# Mutations in a minibinder against an archaeal ATP-dependent zinc protease

The target was an archaeal ATP-dependent zinc protease, or possibly one domain of it.

Target sequence: MDDSRKKIIGLVELIRVIGKKKSVLKKALVDTGATRTCVDMKLAGRVGLGPVVSSVRIKNKRGHAGYDRRPVVKGIVEIQGLRIPLEMSLEDRSHMAYKVLLGRDALFGKFIVDVSRTHSSNKIKDTN

Starting binder sequence: NKEEAIKSLKKMYDNVAEFANFDEKNKEKFKKLYEEFKKEYEKAVKYLSKEDREKYEMALIYFKTLLE

Modelled complex:
């Protein structure tokens, strides 16, 4: 029953990031390897994601110690008409193709990932 | 005192968060509020739990990034 009601999501999905100030459409990368959804910090500020509720430790790829933590903020993402309240980590994604990474927290119980849906078409326009 | 410092810090967080958008007309006001928030954090930090210190330090990083 529950599996028959889950929606299909691809590897790239057009979503809405909803904050206190406004909402924006963004293409998001779906990452089943990530526990937590992550949003670019400047994007988070533009839409008004908050308050800060905790921190997460990032993994030790870059070396060190003491600045290995990132803010976690409350907010809402809307995916295929579903509004999903989340606690999202923030990082600098200014140099990344995708300002939003959808983790398992966004997908659990709601979506089945179809890896054959690999790329957003160039017909889909997002707001930066 | 402890209670006043914590209350003032919580109030300043809310004030900064209200103006923490990318509205150019309010950028100087946001910067001023951010500096006041930072000052209030420095006054209150010795009274905060480890968890609350991390939360407010993350808020400082977030708001500072929005100033840039």
């Amino acid at each position: 029953m529950d599996d028959s009601r889950k929606k299909i999501i691809g590897l790239v999905e057009l979503i809405r990031v909803i904050g206190k100030k406004k909402s924006v459409l963004k293409k998001a990368l779906v990452d089943t390897g990530a526990t937590r959804t992550c949003v670019d910090m400047k994007l988070a500020g533009r839409v008004g994601l908050g308050p800060v509720v905790s921190s997460v430790r990032i993994k030790n790829k870059r070396g060190h110690a003491g600045y290995d933590r990132r803010p976690v903020v409350k907010g809402i993402v809307e995916i295929q008409g579903l509004r999903i309240p989340l606690e999202m980590s923030l990082e600098d994604r200014s140099h990344m193709a995708y300002k939003v990474l959808l983790g398992r927290d966004a997908l659990f119980g709601k979506f089945i990932v179809d890896v054959s849906r690999t790329h957003s078409s160039n017909k889909i326009k997002d707001t930066n | 005192n402890k209670e006043e410092a914590i209350k003032s810090l919580k109030k300043m967080y809310d004030n900064v968060a209200e103006f923490a958008n990318f509205d150019e007309k309010n950028k100087e006001k946001f910067k001023k509020l951010y500096e006041e928030f930072k000052k209030e954090y420095e006054k209150a930090v010795k009274y905060l739990s480890k968890e609350d210190r991390e939360k407010y330090e993350m808020a400082l990083i977030y708001f500072k990034t929005l100033l840039e």

All structures and changes in binding were computed, not measured.

(1) Y13L+E54I replaced binder Tyr13, in helix 1, which rested on target Pro51 and hydrogen-bonded to the Val52 backbone, and binder Glu54, in helix 3, which hydrogen-bonded to target Ser55 and formed a salt bridge with Arg69. The predicted binding verdict was unfavorable, and the starting design remained the baseline. Leu13 made no lasting contact, and Ile54 only grazed Ser55 and Arg69. Lost polar bonds probably contributed, although the two effects could not be separated.

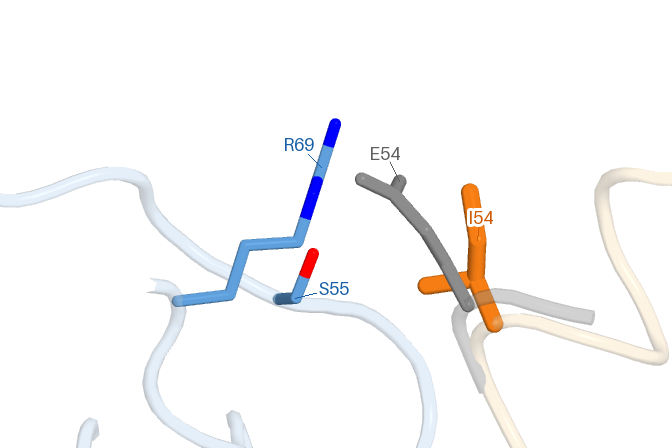
E54I near target Ser55 and Arg69, with the old side chain gray, the new one orange and target residues blue. Dashes in these pictures mark polar contacts in a single prediction; a bond that most other predictions lack is treated as absent in the text.

(2) A20L enlarged a binder loop residue whose backbone hydrogen-bonded to target Lys21. Against the baseline, this mutant won on predicted affinity and was carried forward. Leu20 lay against target Lys20 and Gly50, and binder Phe22 now made a backbone bond to Lys21. Binder Asn21 also reached target Lys20, and binder Lys55 reached target Ser54. The larger nonpolar side chain probably helped the two loops fit together.

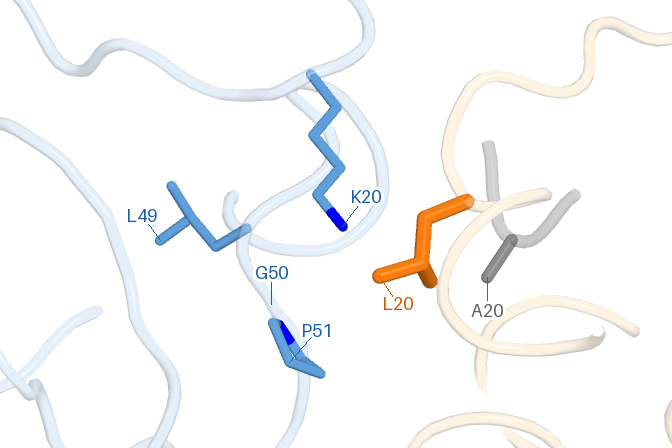
A20L near target Lys20, Gly50 and Pro51, with the old binder superimposed on the new pose.

(3) Y13M+Y62L changed Tyr13, the partner of target Pro51 and Val52, along with Tyr62 in helix 3. Tyr62 sat among target Met41, Ala44, Gly45, Val52, Val73 and Leu90 and hydrogen-bonded to the Ala44 and Leu49 backbones. Per the model, the pair probably impaired recognition severely, and it was discarded. No reliable bound structure emerged. Neither replacement offered a ring or a hydroxyl, but the loss could not be assigned to one site.

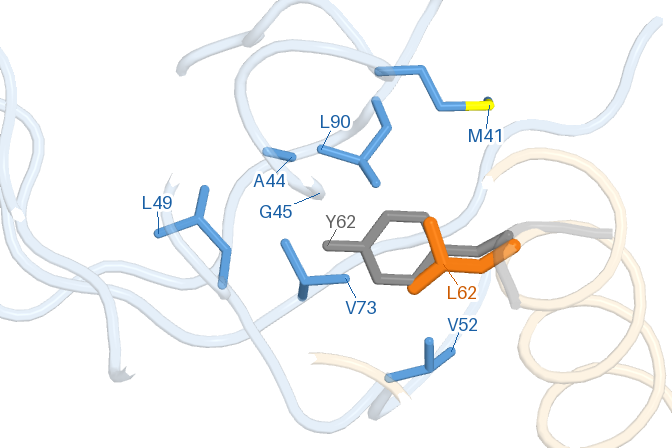
Y62L among target Met41, Ala44, Leu49, Val73 and Leu90.

(4) Y62T altered only the tyrosine in that largely nonpolar target pocket. Predicted binding trailed the baseline by a wide margin, and the mutant could not be placed on the target with confidence. Threonine retained a hydroxyl but was probably too short to fill the pocket or reach the backbone groups that Tyr62 had bonded to.

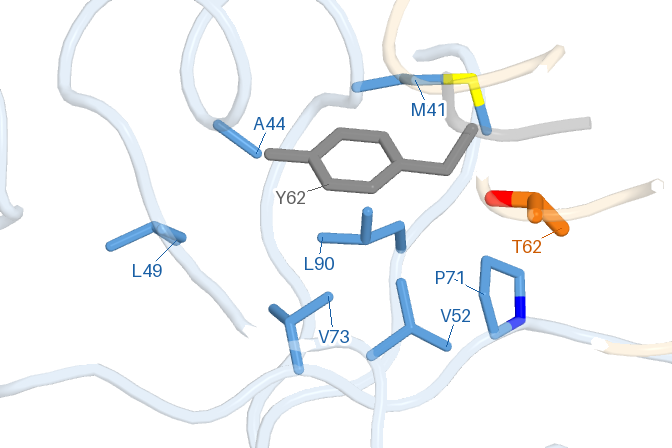
Y62T among target Met41, Ala44, Leu49, Pro71 and Leu90.

(5) E57T replaced binder Glu57, a helix 3 residue in marginal contact with target Arg69. When it was introduced, modelled binding declined, so the baseline stood. Thr57 had no stable partner, and binder Leu20 lost its contacts with target Lys20 and Gly50. Removing a negative charge near Arg69 may have mattered, but the local contacts did not explain the change at the loop.

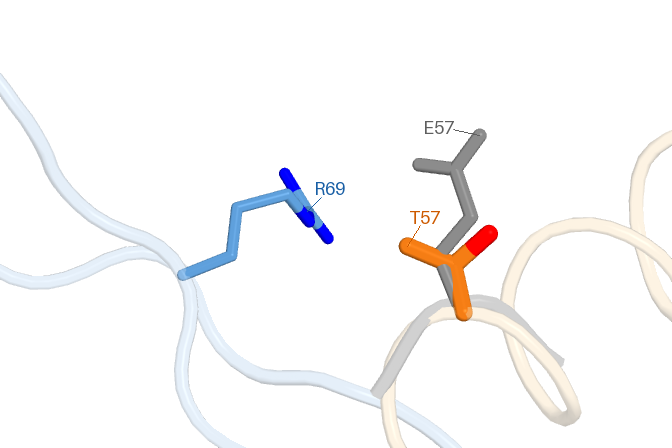
E57T beside target Arg69.

(6) M58W+Y62H changed two helix 3 residues: Met58, which lay against target Ser55, Arg69, Arg70 and Pro71, and Tyr62, which filled the pocket by target Met41 and Leu90. Introducing the pair gave much looser predicted binding, and it was dropped. The binding mode was uncertain. Tryptophan may have crowded its site and histidine may have underfilled the pocket, but neither was tested alone.

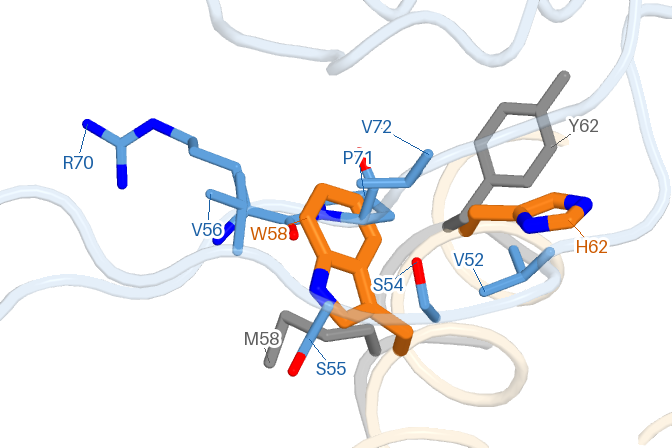
M58W+Y62H superimposed on the earlier design's pose, near target Val52, Ser55, Arg70 and Pro71.

(7) Y13L+K55T removed the tyrosine that met target Pro51 and Val52 and shortened binder Lys55, which leaned from helix 3 onto target Val53 and Ser54. The computed verdict on binding was strongly unfavorable. Leu13 found no steady partner, Thr55 only brushed target Val52 through Ser54, and binder Leu20 lost target Lys20. Both replacements probably lacked the reach to hold this stretch of the target, though their shares of the loss were unknown.

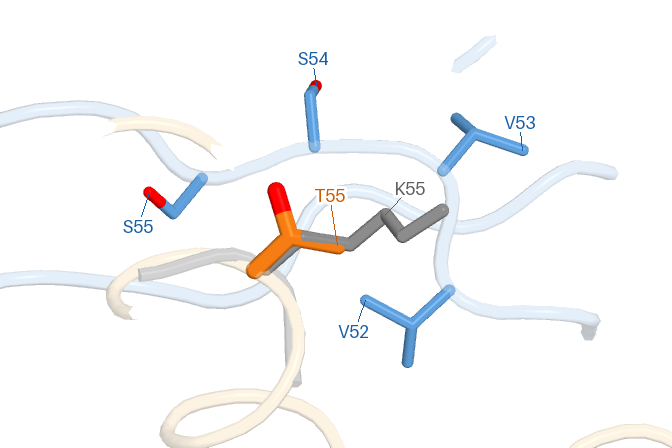
K55T beside target Val52, Val53, Ser54 and Ser55.

(8) N21G+E54F replaced binder loop residue Asn21, which touched target Lys20 and Lys21, and Glu54, which in this baseline formed salt bridges with target Arg57 and Arg69. The mutant won decisively on predicted affinity and became the baseline. Gly21 made a backbone-to-backbone hydrogen bond with target Gly45, and Phe54 lay against Arg69. Binder Leu20 moved from target Lys20 and Gly50 to Gly48, and binder Phe22 lost its bond to Lys21. Binder Asp23 gained a salt bridge with target Lys22, and binder Thr65 a contact with target Lys42. Glycine's flexibility may have let the loop reseat while the ring gave arginine a broad surface to rest on, but neither mutation could be credited alone.

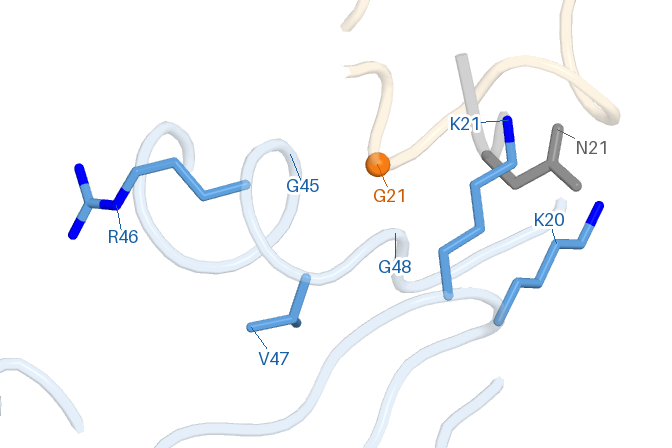
N21G near target Lys20, Lys21, Gly45 and Gly48.

(9) E68Q neutralized the side chain of the binder's last residue, which only skimmed target Lys42. Per the model, it probably left recognition intact, and it was not adopted. Gln68 made no persistent contact, suggesting that this peripheral charge had contributed little.

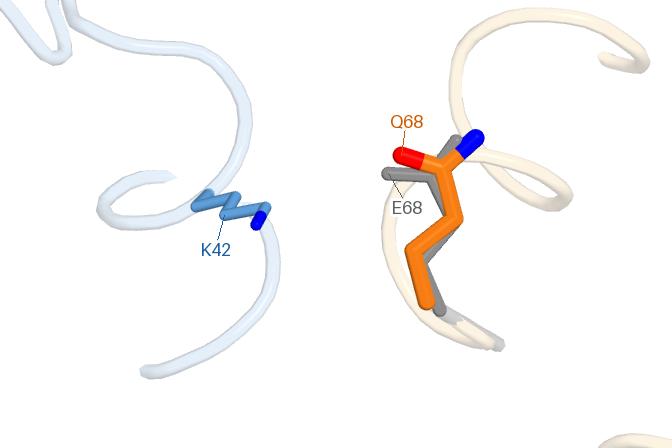
E68Q beside target Lys42.

(10) L20H+Y62F changed the loop leucine touching target Gly48 and removed the hydroxyl of Tyr62, a residue now hydrogen-bonded to the backbones of target Ala44, Gly45 and Leu49. Predicted binding fell far behind the baseline, and no dependable complex was obtained. Loss of those bonds was a plausible cause, although a more polar residue at position 20 may also have contributed.

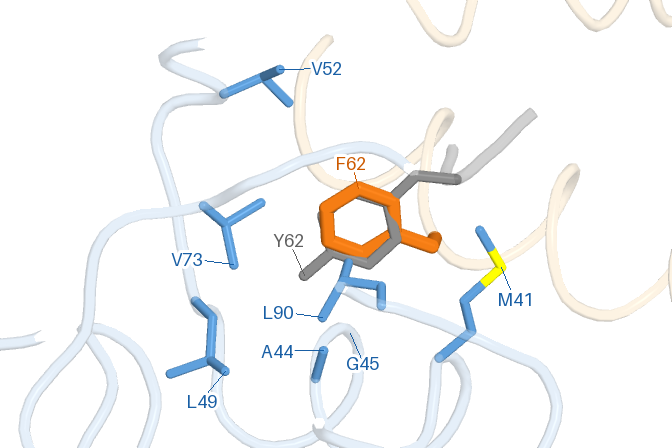
Y62F among target Met41, Ala44, Gly45, Leu49 and Leu90.

(11) F54H exchanged the helix 3 ring resting on target Arg69 for a smaller, polar one. With this mutation, computed binding declined, and Phe54 was retained. His54 still touched Arg69 and even added a hydrogen bond to it. The site appeared to favor a broad nonpolar ring, perhaps because an exposed hydrogen bond gains little in competition with water.

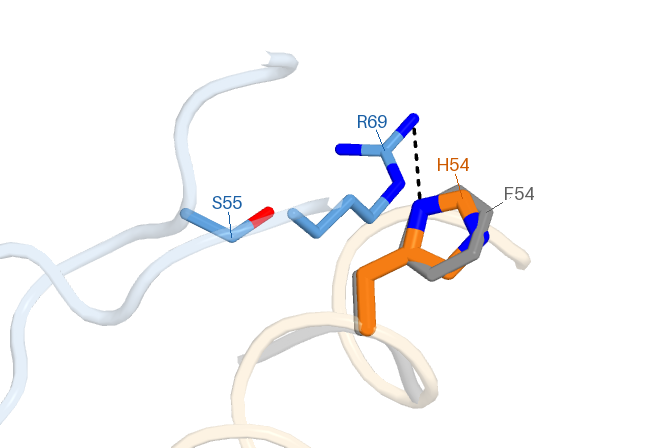
F54H beside target Ser55 and Arg69.

(12) F54L+Y62R replaced two aromatic residues of helix 3, one on target Arg69 and the other in the pocket by target Met41 and Leu90. Introducing them led to far looser predicted binding, with no trustworthy placement of the binder. Burying a charged arginine among nonpolar side chains was probably costly, but the effect of Leu54 was not isolated.

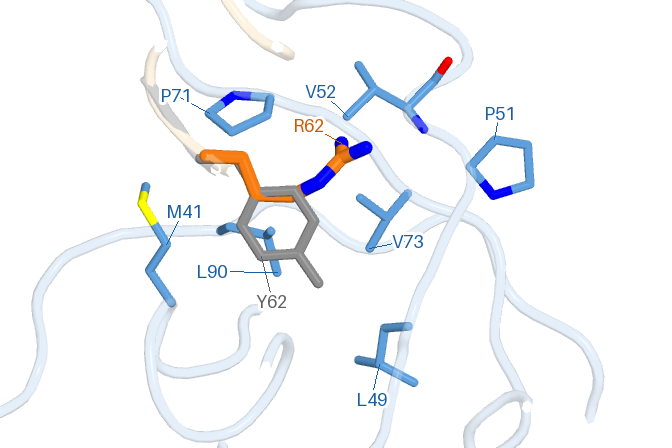
Y62R superimposed on the earlier design's pose, among target Met41, Leu49, Val52, Val73 and Leu90.

(13) D23G removed the binder loop carboxylate that paired with target Lys22. The predicted verdict was strongly unfavorable, and Asp23 stayed. Gly23 had no consistent contact with the target. The salt bridge probably helped secure the loop, and another glycine so close to binder Gly21 may also have made it too mobile.

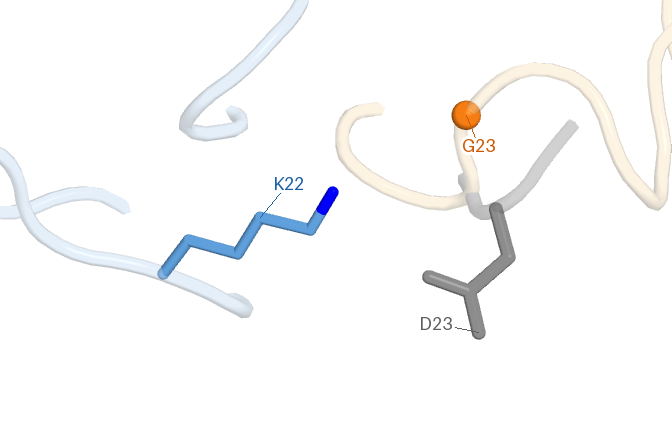
D23G beside target Lys22.

(14) A59V enlarged a helix 3 alanine that sat against target Val52. Against the baseline, the mutant lost heavily on predicted affinity, and its bound position could not be established. There was probably no room for a branched side chain at this point of close approach, and valine also favors helices less than alanine does.

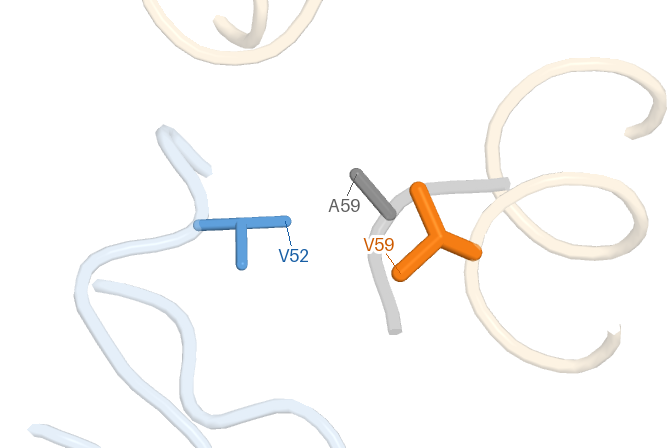
A59V beside target Val52.

(15) T65F placed a ring near the end of helix 3, where Thr65 touched target Met41 and Lys42. The model indicated that recognition was probably unchanged, and Thr65 was kept. Phe65 preserved both contacts and reached target Asp92, while binder Lys55 and Met58 gained target Ser54 and Ser55, respectively. The site seemed to tolerate bulk, but the added contacts brought no evident benefit.

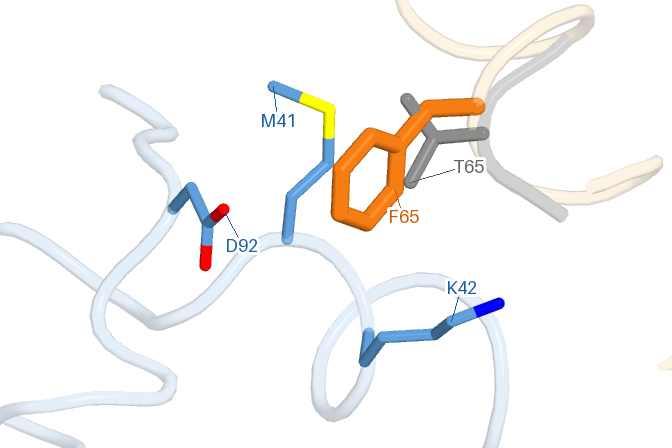
T65F near target Met41, Lys42 and Asp92.

(16) Y62F, this time alone, removed the hydroxyl from the tyrosine bonded to the backbones of target Ala44, Gly45 and Leu49. Modelled binding trailed far behind the baseline. Phe62 still touched target Met41, Ala44, Gly45 and Leu90, and binder Met58 gained target Ser55, but the hydrogen bonds and the contacts with target Val52 and Val73 were gone. The pocket therefore appeared to need a hydroxyl held at the tip of a ring.

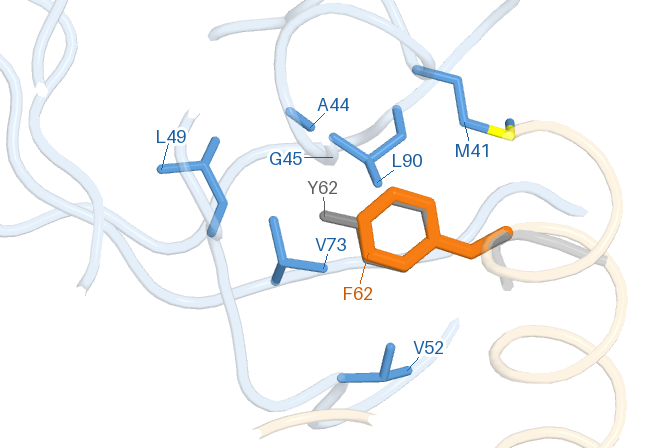
Y62F among target Ala44, Gly45, Leu49, Val52 and Val73.

(17) Y13F+I61V removed the hydroxyl of Tyr13, which lay on target Pro51 and bonded to the Val52 backbone, and trimmed Ile61, a helix 3 residue just within reach of target Met41. When both were introduced, predicted binding declined sharply, and no reliable complex was found. The lost hydrogen bond seemed the likelier cause, although this mutant alone could not establish that.

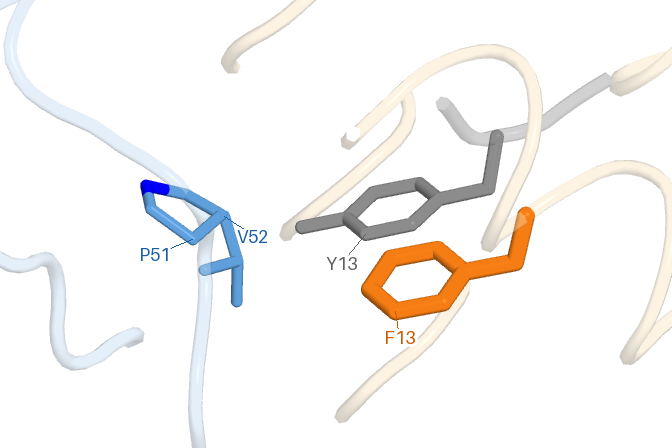
Y13F beside target Pro51 and Val52.

(18) I61V by itself shortened the isoleucine that grazed target Met41. Introducing it left predicted binding about steady, and the baseline was kept. Val61 settled against Met41, and binder Met58 gained target Ser55. This tolerance pointed to Y13F as the main source of the preceding loss.

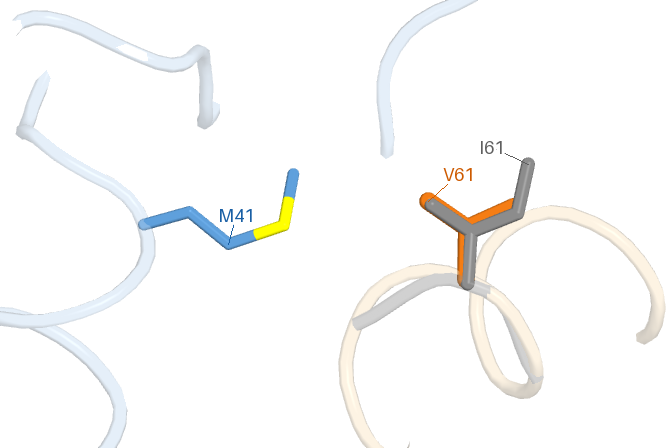
I61V beside target Met41.

(19) Y13H substituted a different polar ring for the tyrosine that touched target Pro51 and bonded to the Val52 backbone. The predicted binding verdict was favorable, and the mutation was adopted. His13 kept both interactions and also nestled against Val52, while binder Ala17 gained target Pro51 and binder Lys55 gained target Ser54. The shorter side chain probably allowed a closer approach while preserving the hydrogen bond.

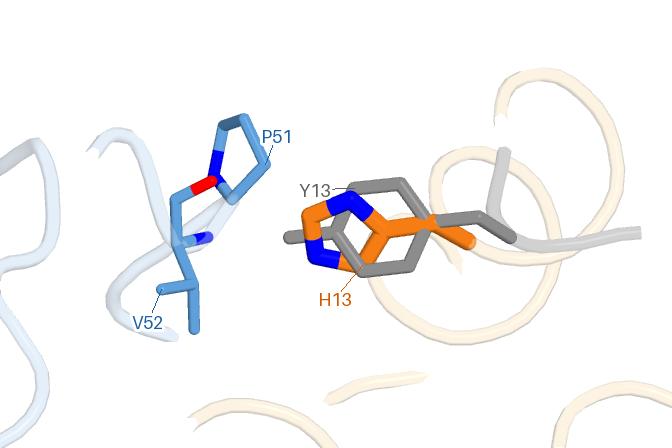
Y13H beside target Pro51 and Val52.

The best design overall carried Y13H+A20L+N21G+E54F. Its interface was modelled with confidence, and its predicted binding was far better than that of the starting design.

Final binder sequence: NKEEAIKSLKKMHDNVAEFLGFDEKNKEKFKKLYEEFKKEYEKAVKYLSKEDRFKYEMALIYFKTLLE

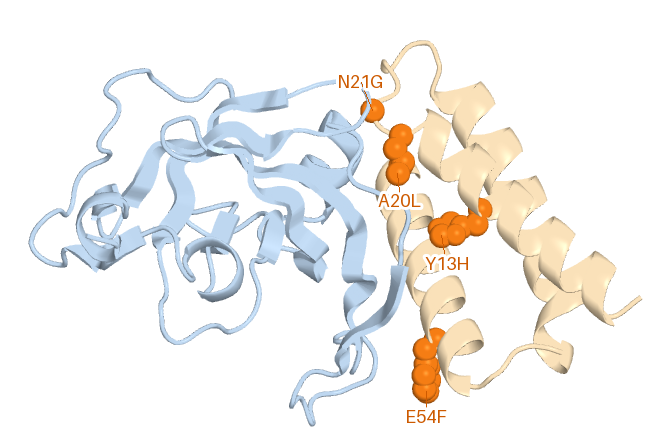
The final complex, with the target pale blue, the binder pale orange and side chains that differ from the start as orange spheres.

The predictions favored a binder that combined close packing with hydrogen bonds to the target backbone. The clearest preference was for tyrosine at binder position 62, with its ring by target Met41 and Leu90 and bonds to Ala44, Gly45 and Leu49. Position 13 favored a ring able to bond to the target Val52 backbone, with histidine ahead of tyrosine. In helix 3, phenylalanine outperformed histidine at position 54 against target Arg69, and position 59 suited a small residue. Binder Lys55 and Met58 covered target strands but were never varied alone. The favored binder loop had a nonpolar Leu20, a flexible Gly21 (introduced only alongside Phe54) and an acidic Asp23 facing target Lys22. Nearby, binder Glu18, which was never mutated, formed a salt bridge with target Lys20.

Changes at binder positions 61, 65 and 68 made little predicted difference. The predictions argued against replacing Tyr62, losing the hydrogen bond at position 13, adding branched bulk at 59, or removing the acidic side chains at 23 and 57.